# Minibinder substitutions against a CHC2 zinc finger protein

The target is a CHC2 zinc finger domain-containing protein from Comamonadaceae, and the sequence used may be just one domain of it.

Target sequence: MKHISRKPAASSRTPSGYTGFSKRPSAKSSWVEIDPSVVFEDLLPDLAHGNNGFAWACCVFHDDNNPSLCVNVESGWYKCMSSNCGATGSNIVGFVSRLLGYEYAETRDYLEQHYG

Starting binder, 94 residues: DMRETLRRVLAALESGDISAEEVLEELKKLVSSEDFELIYRLARESETLEEHFDRVDRESDDNSEDFNIAALLVYFVINGQYDDARVFIRLILQ

The predicted pose of the binder on its target:
Amino acid sequence: MKHISRKPAASSRTPSGYTGFSKRPSAKSSWVEIDPSVVFEDLLPDLAHGNNGFAWACCVFHDDNNPSLCVNVESGWYKCMSSNCGATGSNIVGFVSRLLGYEYAETRDYLEQHYG
Amino acid sequence: DMRETLRRVLAALESGDISAEEVLEELKKLVSSEDFELIYRLARESETLEEHFDRVDRESDDNSEDFNIAALLVYFVINGQYDDARVFIRLILQ
Repeated sequence: MKHISRKPAASSRTPSGYTGFSKRPSAKSSWVEIDPSVVFEDLLPDLAHGNNGFAWACCVFHDDNNPSLCVNVESGWYKCMSSNCGATGSNIVGFVSRLLGYEYAETRDYLEQHYG
Repeated sequence: DMRETLRRVLAALESGDISAEEVLEELKKLVSSEDFELIYRLARESETLEEHFDRVDRESDDNSEDFNIAALLVYFVINGQYDDARVFIRLILQ
């Protein structure tokens, strides 16, 4: 029940409007914000945690033995420090989208299904 | 070289009396003077690391490892996040 966003949809347009073509339940009661830390821990073995949510891992976007990938497990932000890669983004959906090659909407469905 | 610079930075960060100025002088060796001035200014102006890198990435097209490491460590030092700097450097040097 938690109002999905409360009302039906987006704010500056018609929140109840909707206009999606999908016949998803009219109340997507279960659209739950996915905790980035759970996803990062699952997808990035051997995370080395620092403070303020920052953590380090070997990058999954290129083949490197150095722990060049910085993530923030609270925000979903990530950046690879390697000149051969440069992968970066601001949220966990974007991280998984890049990893799997899915579009943003498909990635959100994936995340809800596997972590939701 | 980058690794030797990082060893000296780590030693300064592990001292009992950390001088941010001393650490920043070592970090200058990783980049050009122009790049350091940019990184330093943006680090002072940014409220989060995410904002810092968003701005760095827009204002410079340098994506070298030395540049990115300098941008990261300068941000940590300016904000007094010495533990974060030490964790990162230890990981790179291991």

The site on the target spans strand residues A48 to N51, F54, W56, S68, C70, W77, K79 and C80, along with loop residues N52, N66, P67, M81 to S83 and S90. All structures and binding changes here come from computation, not from experiment. Each candidate makes one substitution in the reference, meaning the best design so far, and is compared with it.

## N63H

N63H leaves predicted binding essentially unchanged and is not kept. Binder N63 lies in a loop that only grazes target K79, S82, S83 and G86, and histidine brushes S83 alone. Binder F76 gains contact with target F54, but the loop position itself seems to contribute little.

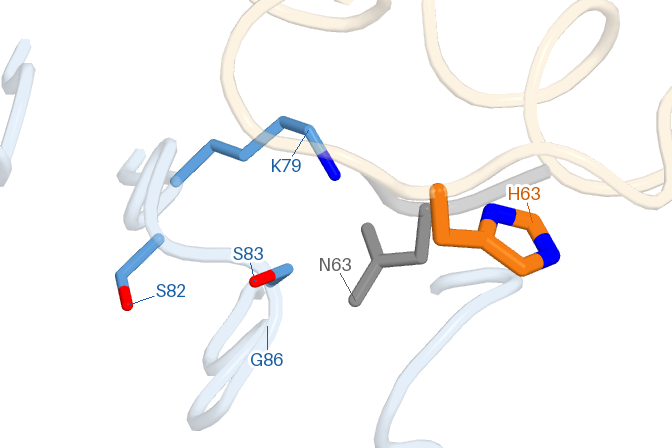
N63H near target K79, S82, S83 and G86, with the old side chain gray, the new one orange and target residues blue. Only one of the repeated predictions is pictured each time, with dashes for its possible hydrogen bonds; a bond that most other predictions lack is treated as absent in the text.

## E50R

Computed binding goes down with E50R. In binder helix 4, E50 hydrogen-bonds to target S75 and rests against W77. Arginine keeps W77 and reaches S90 but drops the hydrogen bond, while binder L91 picks up target P67. The longer, positive side chain appears to suit this spot less than the acid.

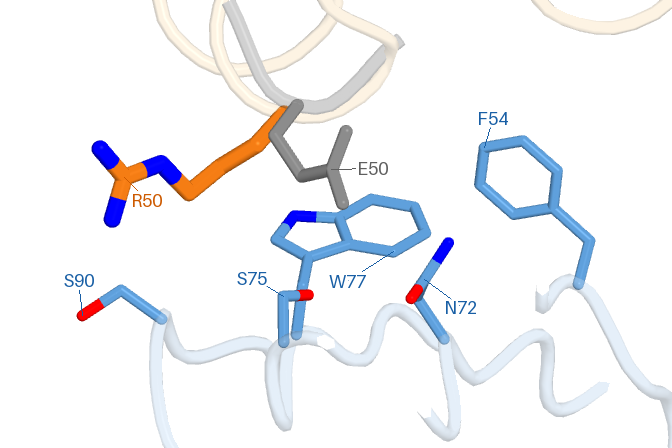
E50R with target S75, W77 and S90.

## F76L

The F76L candidate is a poorer predicted binder. F76, in binder helix 5, lies against target W56, whereas leucine makes no consistent contact with the target. Being hydrophobic is apparently not enough, and the reach and flat face of the ring probably matter.

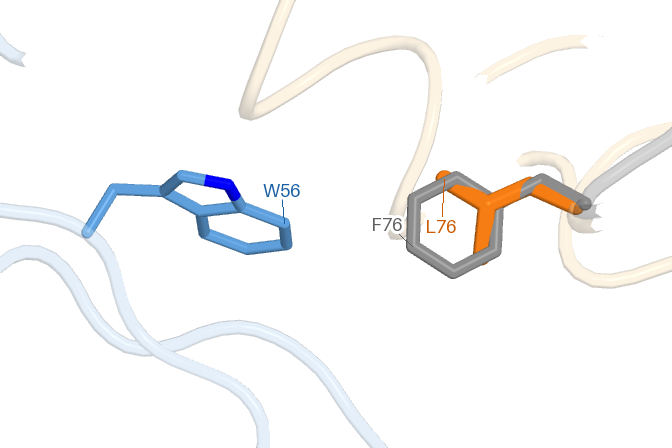
F76L beside target W56.

## L72F

L72F scores below the reference. Binder L72, in helix 5, touches target W56, and phenylalanine adds C70. Elsewhere, binder F88 and I92 gain target M81 and L91 gains P67, but F53 loses M81. The larger side chain may disturb the fit of its neighbors more than the new contacts repay.

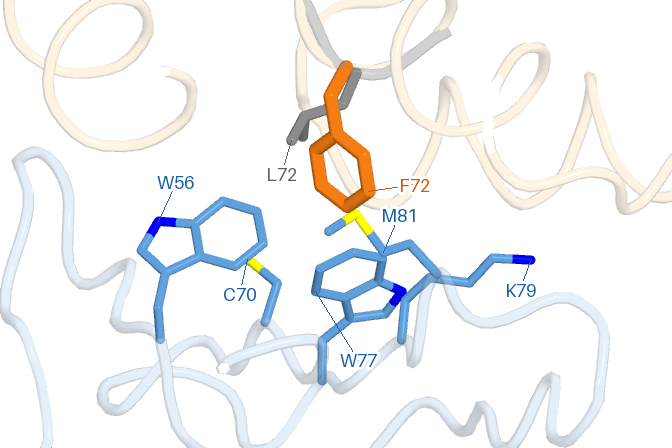
L72F among target W56, C70 and M81.

## F53A

With F53A, predicted binding is sharply reduced. From binder helix 4, F53 spans target W77, K79 and M81, while alanine reaches only W77. A new hydrogen bond from binder N63 to the target S83 backbone does not compensate. Removing the ring likely leaves a nonpolar patch uncovered.

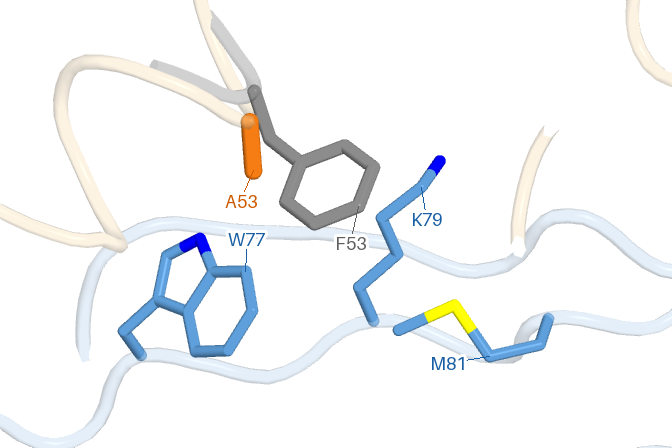
F53A facing target W77, K79 and M81.

## D57Y

D57Y is predicted to bind worse. Binder D57, in helix 4, forms a salt bridge with target K79. Tyrosine has no charge to offer the lysine and finds no lasting contact of its own, so the lost ion pair is the likely cost.

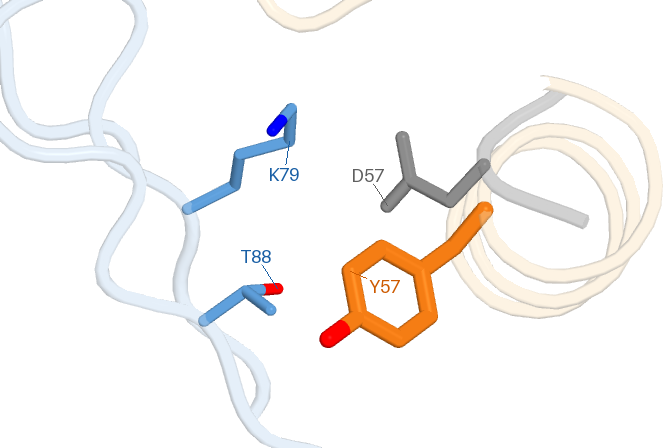
D57Y near target K79 and T88.

## N68R

N68R lowers computed binding. In binder helix 5, N68 sits against target M81 and hydrogen-bonds to its backbone. Arginine still touches M81 but gives up that bond and brings a positive charge near target K79. Both the missing bond and repulsion could contribute.

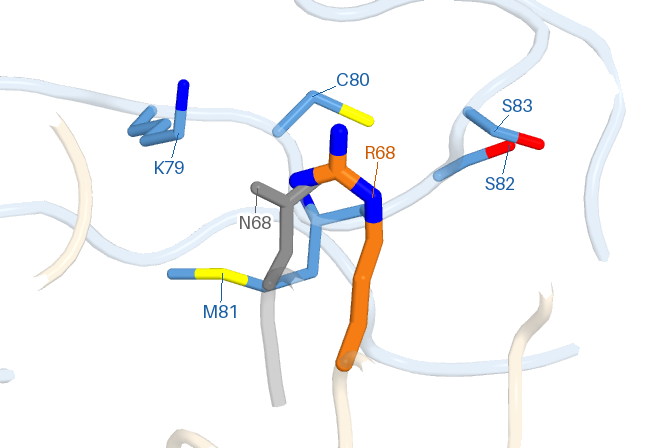
N68R with target K79, C80 and M81.

## L91T

Predicted binding is improved by L91T, which becomes the reference. L91, in binder helix 6, contacts target A48 and W56, while threonine contacts A48 and P67. Binder D83 and D84 gain hydrogen bonds to target N51 and N52, respectively, and binder F76 gains target F54. The smaller side chain may let the helix settle more closely along the target.

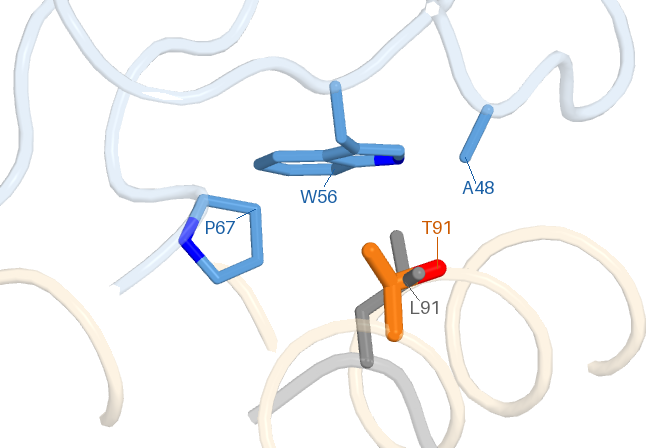
L91T with target A48, W56 and P67.

## E50I

On the L91T background, E50I scores far below the reference. Binder E50 now contacts only target W77, as does isoleucine, and binder T91 loses target A48. These contacts do little to explain so large a drop. Loss of the acid may matter, and β-branched isoleucine is also less suited to a helix.

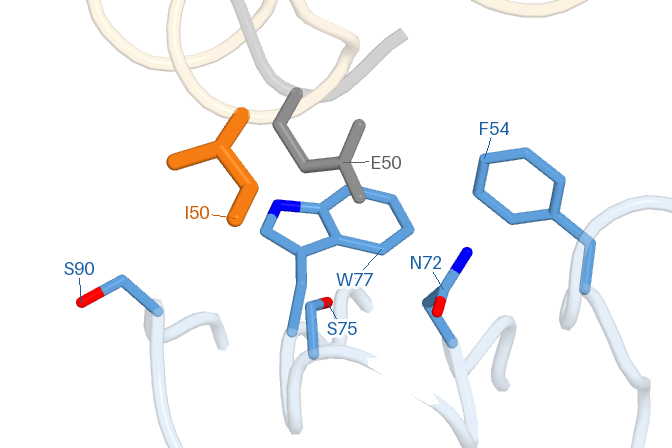
E50I near target F54, S75 and W77.

## D84W

D84W is a much poorer predicted binder. D84, in binder helix 6, nestles against target N51 and hydrogen-bonds to its backbone and to N52. The tryptophan candidate cannot be placed reliably on the target, so its contacts are unknown. A bulky indole plausibly does not fit this close polar junction.

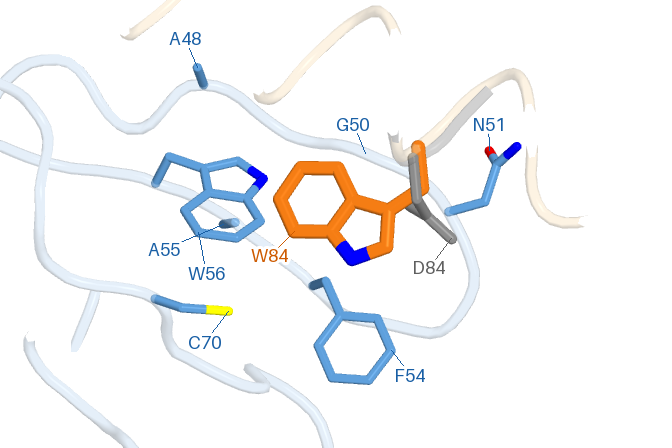
D84W laid onto the reference pose, with target G50, N51, F54 and W56.

## D84N

Computed binding goes up with D84N, and it joins L91T in the reference. Binder N84 keeps the contact with target N51 and the bond to its backbone, loses the bond to N52, and gains F54 and W56. A neutral amide of the same size probably sits beside these rings more easily than a carboxylate, which is costly to remove from water.

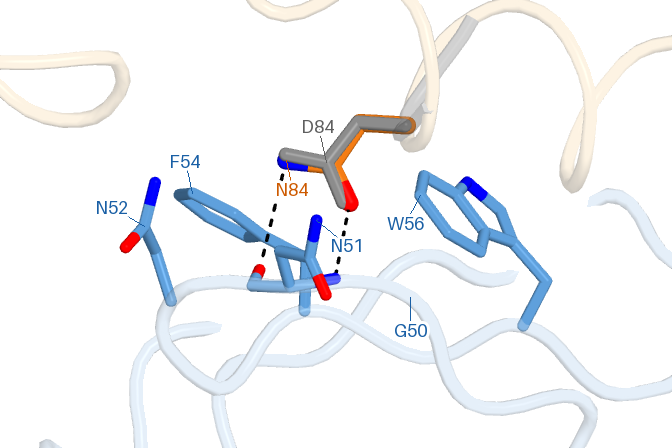
D84N among target N51, N52, F54 and W56.

## N68D

N68D is predicted to bind far worse. Binder D68 forms a salt bridge with target K79 but loses both the M81 contact and the backbone hydrogen bond, and binder T91 leaves target A48. Asparagine can donate a hydrogen bond where aspartate cannot. Since both charged replacements lose that bond, it appears more valuable here than an ion pair.

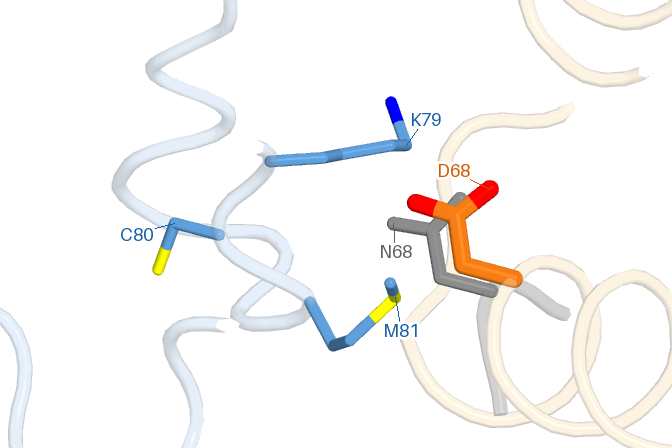
N68D beside target K79, C80 and M81.

## V87F

V87F brings a large fall in computed binding. Binder V87, in helix 6, fits against target A48, G50 and W56. Phenylalanine keeps these and adds H49, but binder T91 loses target A48 and binder I92 loses P67. The ring may prop the end of the helix away from the target.

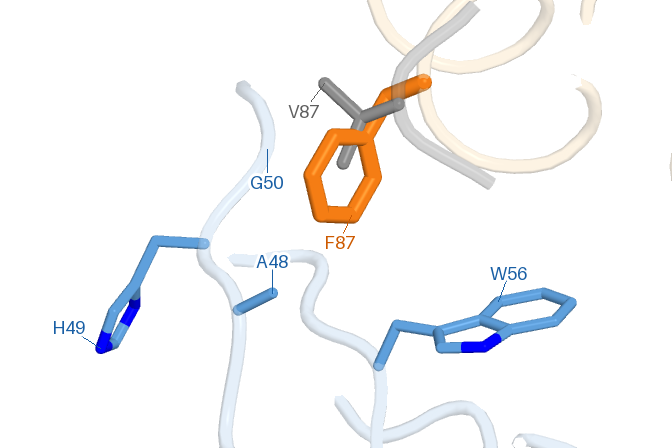
V87F with target A48, H49, G50 and W56.

## F76Q

Predicted binding is strongly reduced by F76Q. Binder F76 now lies against target F54 and W56, whereas glutamine only skims W56. Binder N84 also loses target F54 and V87 loses G50, although E50 gains F54. Together with the leucine result, this suggests that the target's aromatic pair favors an aromatic partner.

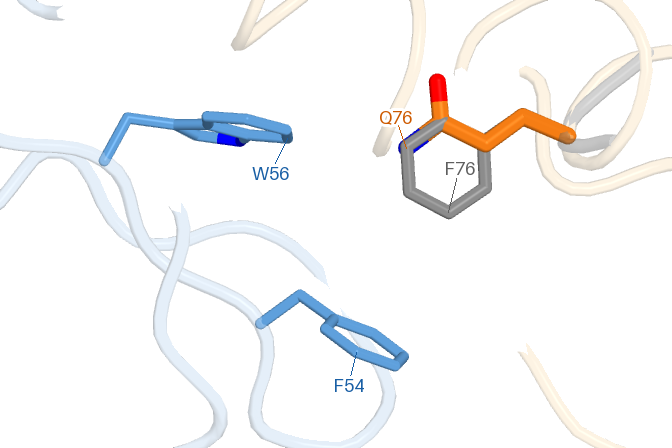
F76Q facing target F54 and W56.

## L49Y

L49Y scores about level with the reference and is not adopted. Binder L49, in helix 4, contacts target F54 and W77. Tyrosine retains both and adds hydrogen bonds to target N72 and S75, while binder L72 gains C70. However, binder F53, T91 and I92 lose target M81, A48 and P67, respectively, so gains and losses may cancel.

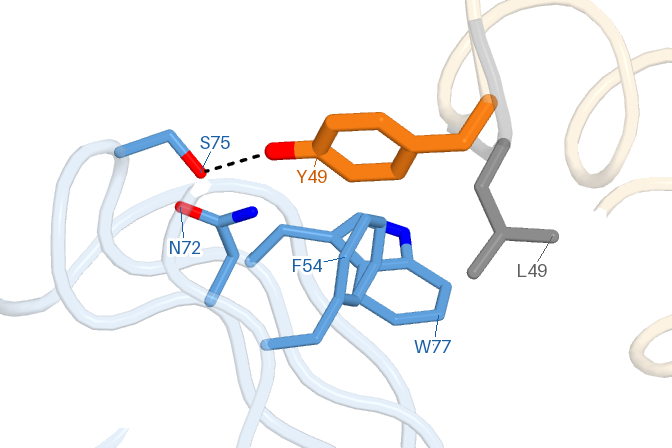
L49Y with target F54, N72, S75 and W77.

## E50L

The E50L candidate is predicted to bind much worse. Binder L50 keeps target W77 and adds S90, so the contacts give no clear reason. Leucine suits helices, which makes isoleucine's branching an unlikely general explanation. All the replacements tried remove the negative charge, and the hydrophobic ones fare worst, suggesting a preference for an acidic, polar residue.

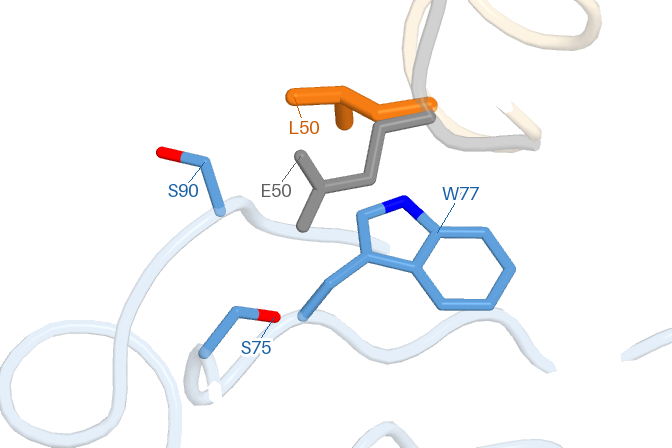
E50L near target S75, W77 and S90.

## I92R

I92R is a better predicted binder, making L91T/D84N/I92R the reference. In binder helix 6, I92 rests on target P67, while arginine hydrogen-bonds to the P67 backbone and to S68. Binder I69 gains target M81, and T91 loses A48. A long hydrogen-bond donor seems to use this polar edge better than a short hydrophobic group.

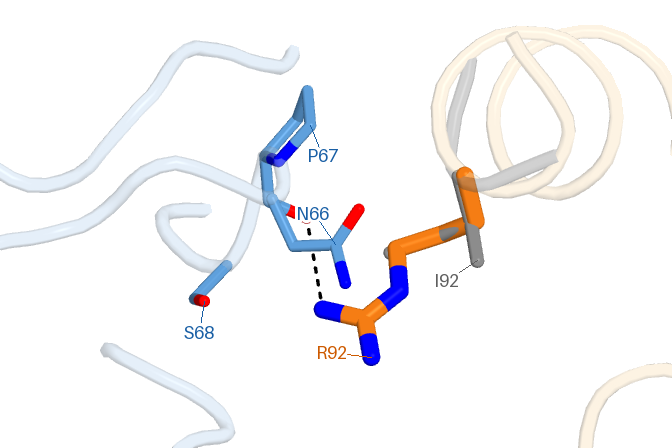
I92R with target N66, P67 and S68.

## L72W

Computed binding goes down steeply with L72W. Binder L72 now contacts target M81, and tryptophan extends to C70, W77 and K79 as well. Binder F88 and R92 gain M81, but F53 and N68 lose it, and F76 loses target F54. As with phenylalanine, extra bulk appears to displace useful contacts.

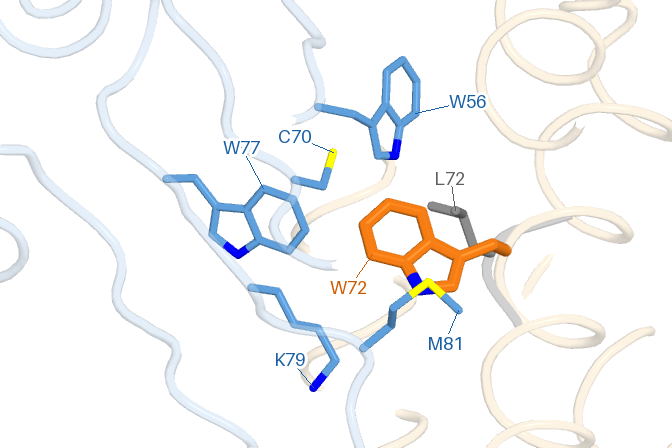
L72W among target C70, W77, K79 and M81.

## F53M

F53M makes little difference to predicted binding, so the reference stands. Binder M53 covers target W77, K79 and M81 just as phenylalanine does. Binder E50 gains a hydrogen bond to target N72, while L72 loses M81 and V87 loses G50. Set against alanine, this suggests that nonpolar reach matters here more than aromaticity.

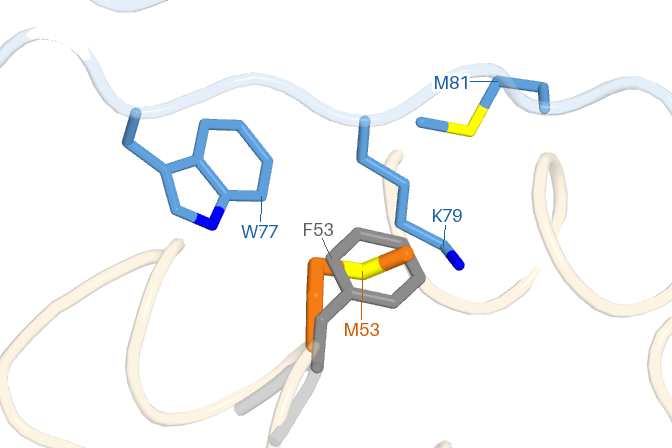
F53M facing target W77, K79 and M81.

## L91T/D84N/I92R

The best design overall carries L91T/D84N/I92R, all in helix 6. It is predicted to bind far better than the starting binder, and its interface is modelled with confidence.

Final sequence: DMRETLRRVLAALESGDISAEEVLEELKKLVSSEDFELIYRLARESETLEEHFDRVDRESDDNSEDFNIAALLVYFVINGQYDNARVFIRTRLQ

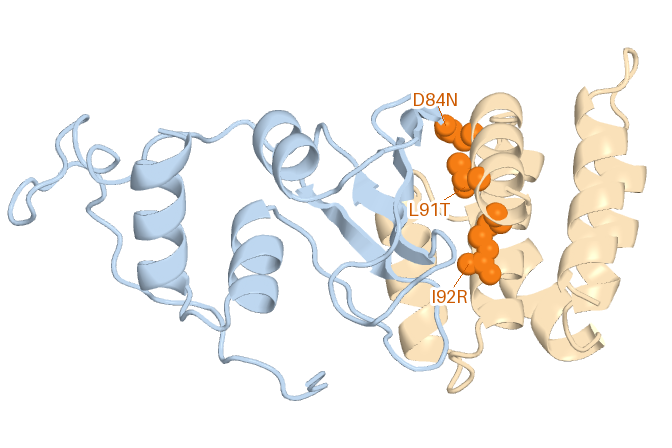
The final complex, with the target pale blue, the binder pale orange and side chains that differ from the start as orange spheres.

## What the target wants from a binder

The predictions favor nonpolar cover over target F54, W56, W77 and M81. That means an aromatic ring at binder position 76, a large hydrophobic residue such as phenylalanine or methionine at 53, and leucine or tyrosine at 49. Nearby, they favor moderate or small side chains: leucine at 72, valine at 87 and threonine at 91.

Around that patch, the predictions favor specific polar partners. Binder N68 and N84 bond to the target backbone at M81 and N51, respectively, R92 bonds to target P67 and S68, and D57 pairs with target K79. Glutamate is preferred at binder position 50, though its contacts do not show why.

The changes to avoid are bulky rings at binder positions 72, 84 and 87, a charge at 68, loss of the acid at 50 or 57, loss of the ring at 76, and a very small residue at 53. Added contacts tend not to improve predicted binding when they displace existing ones.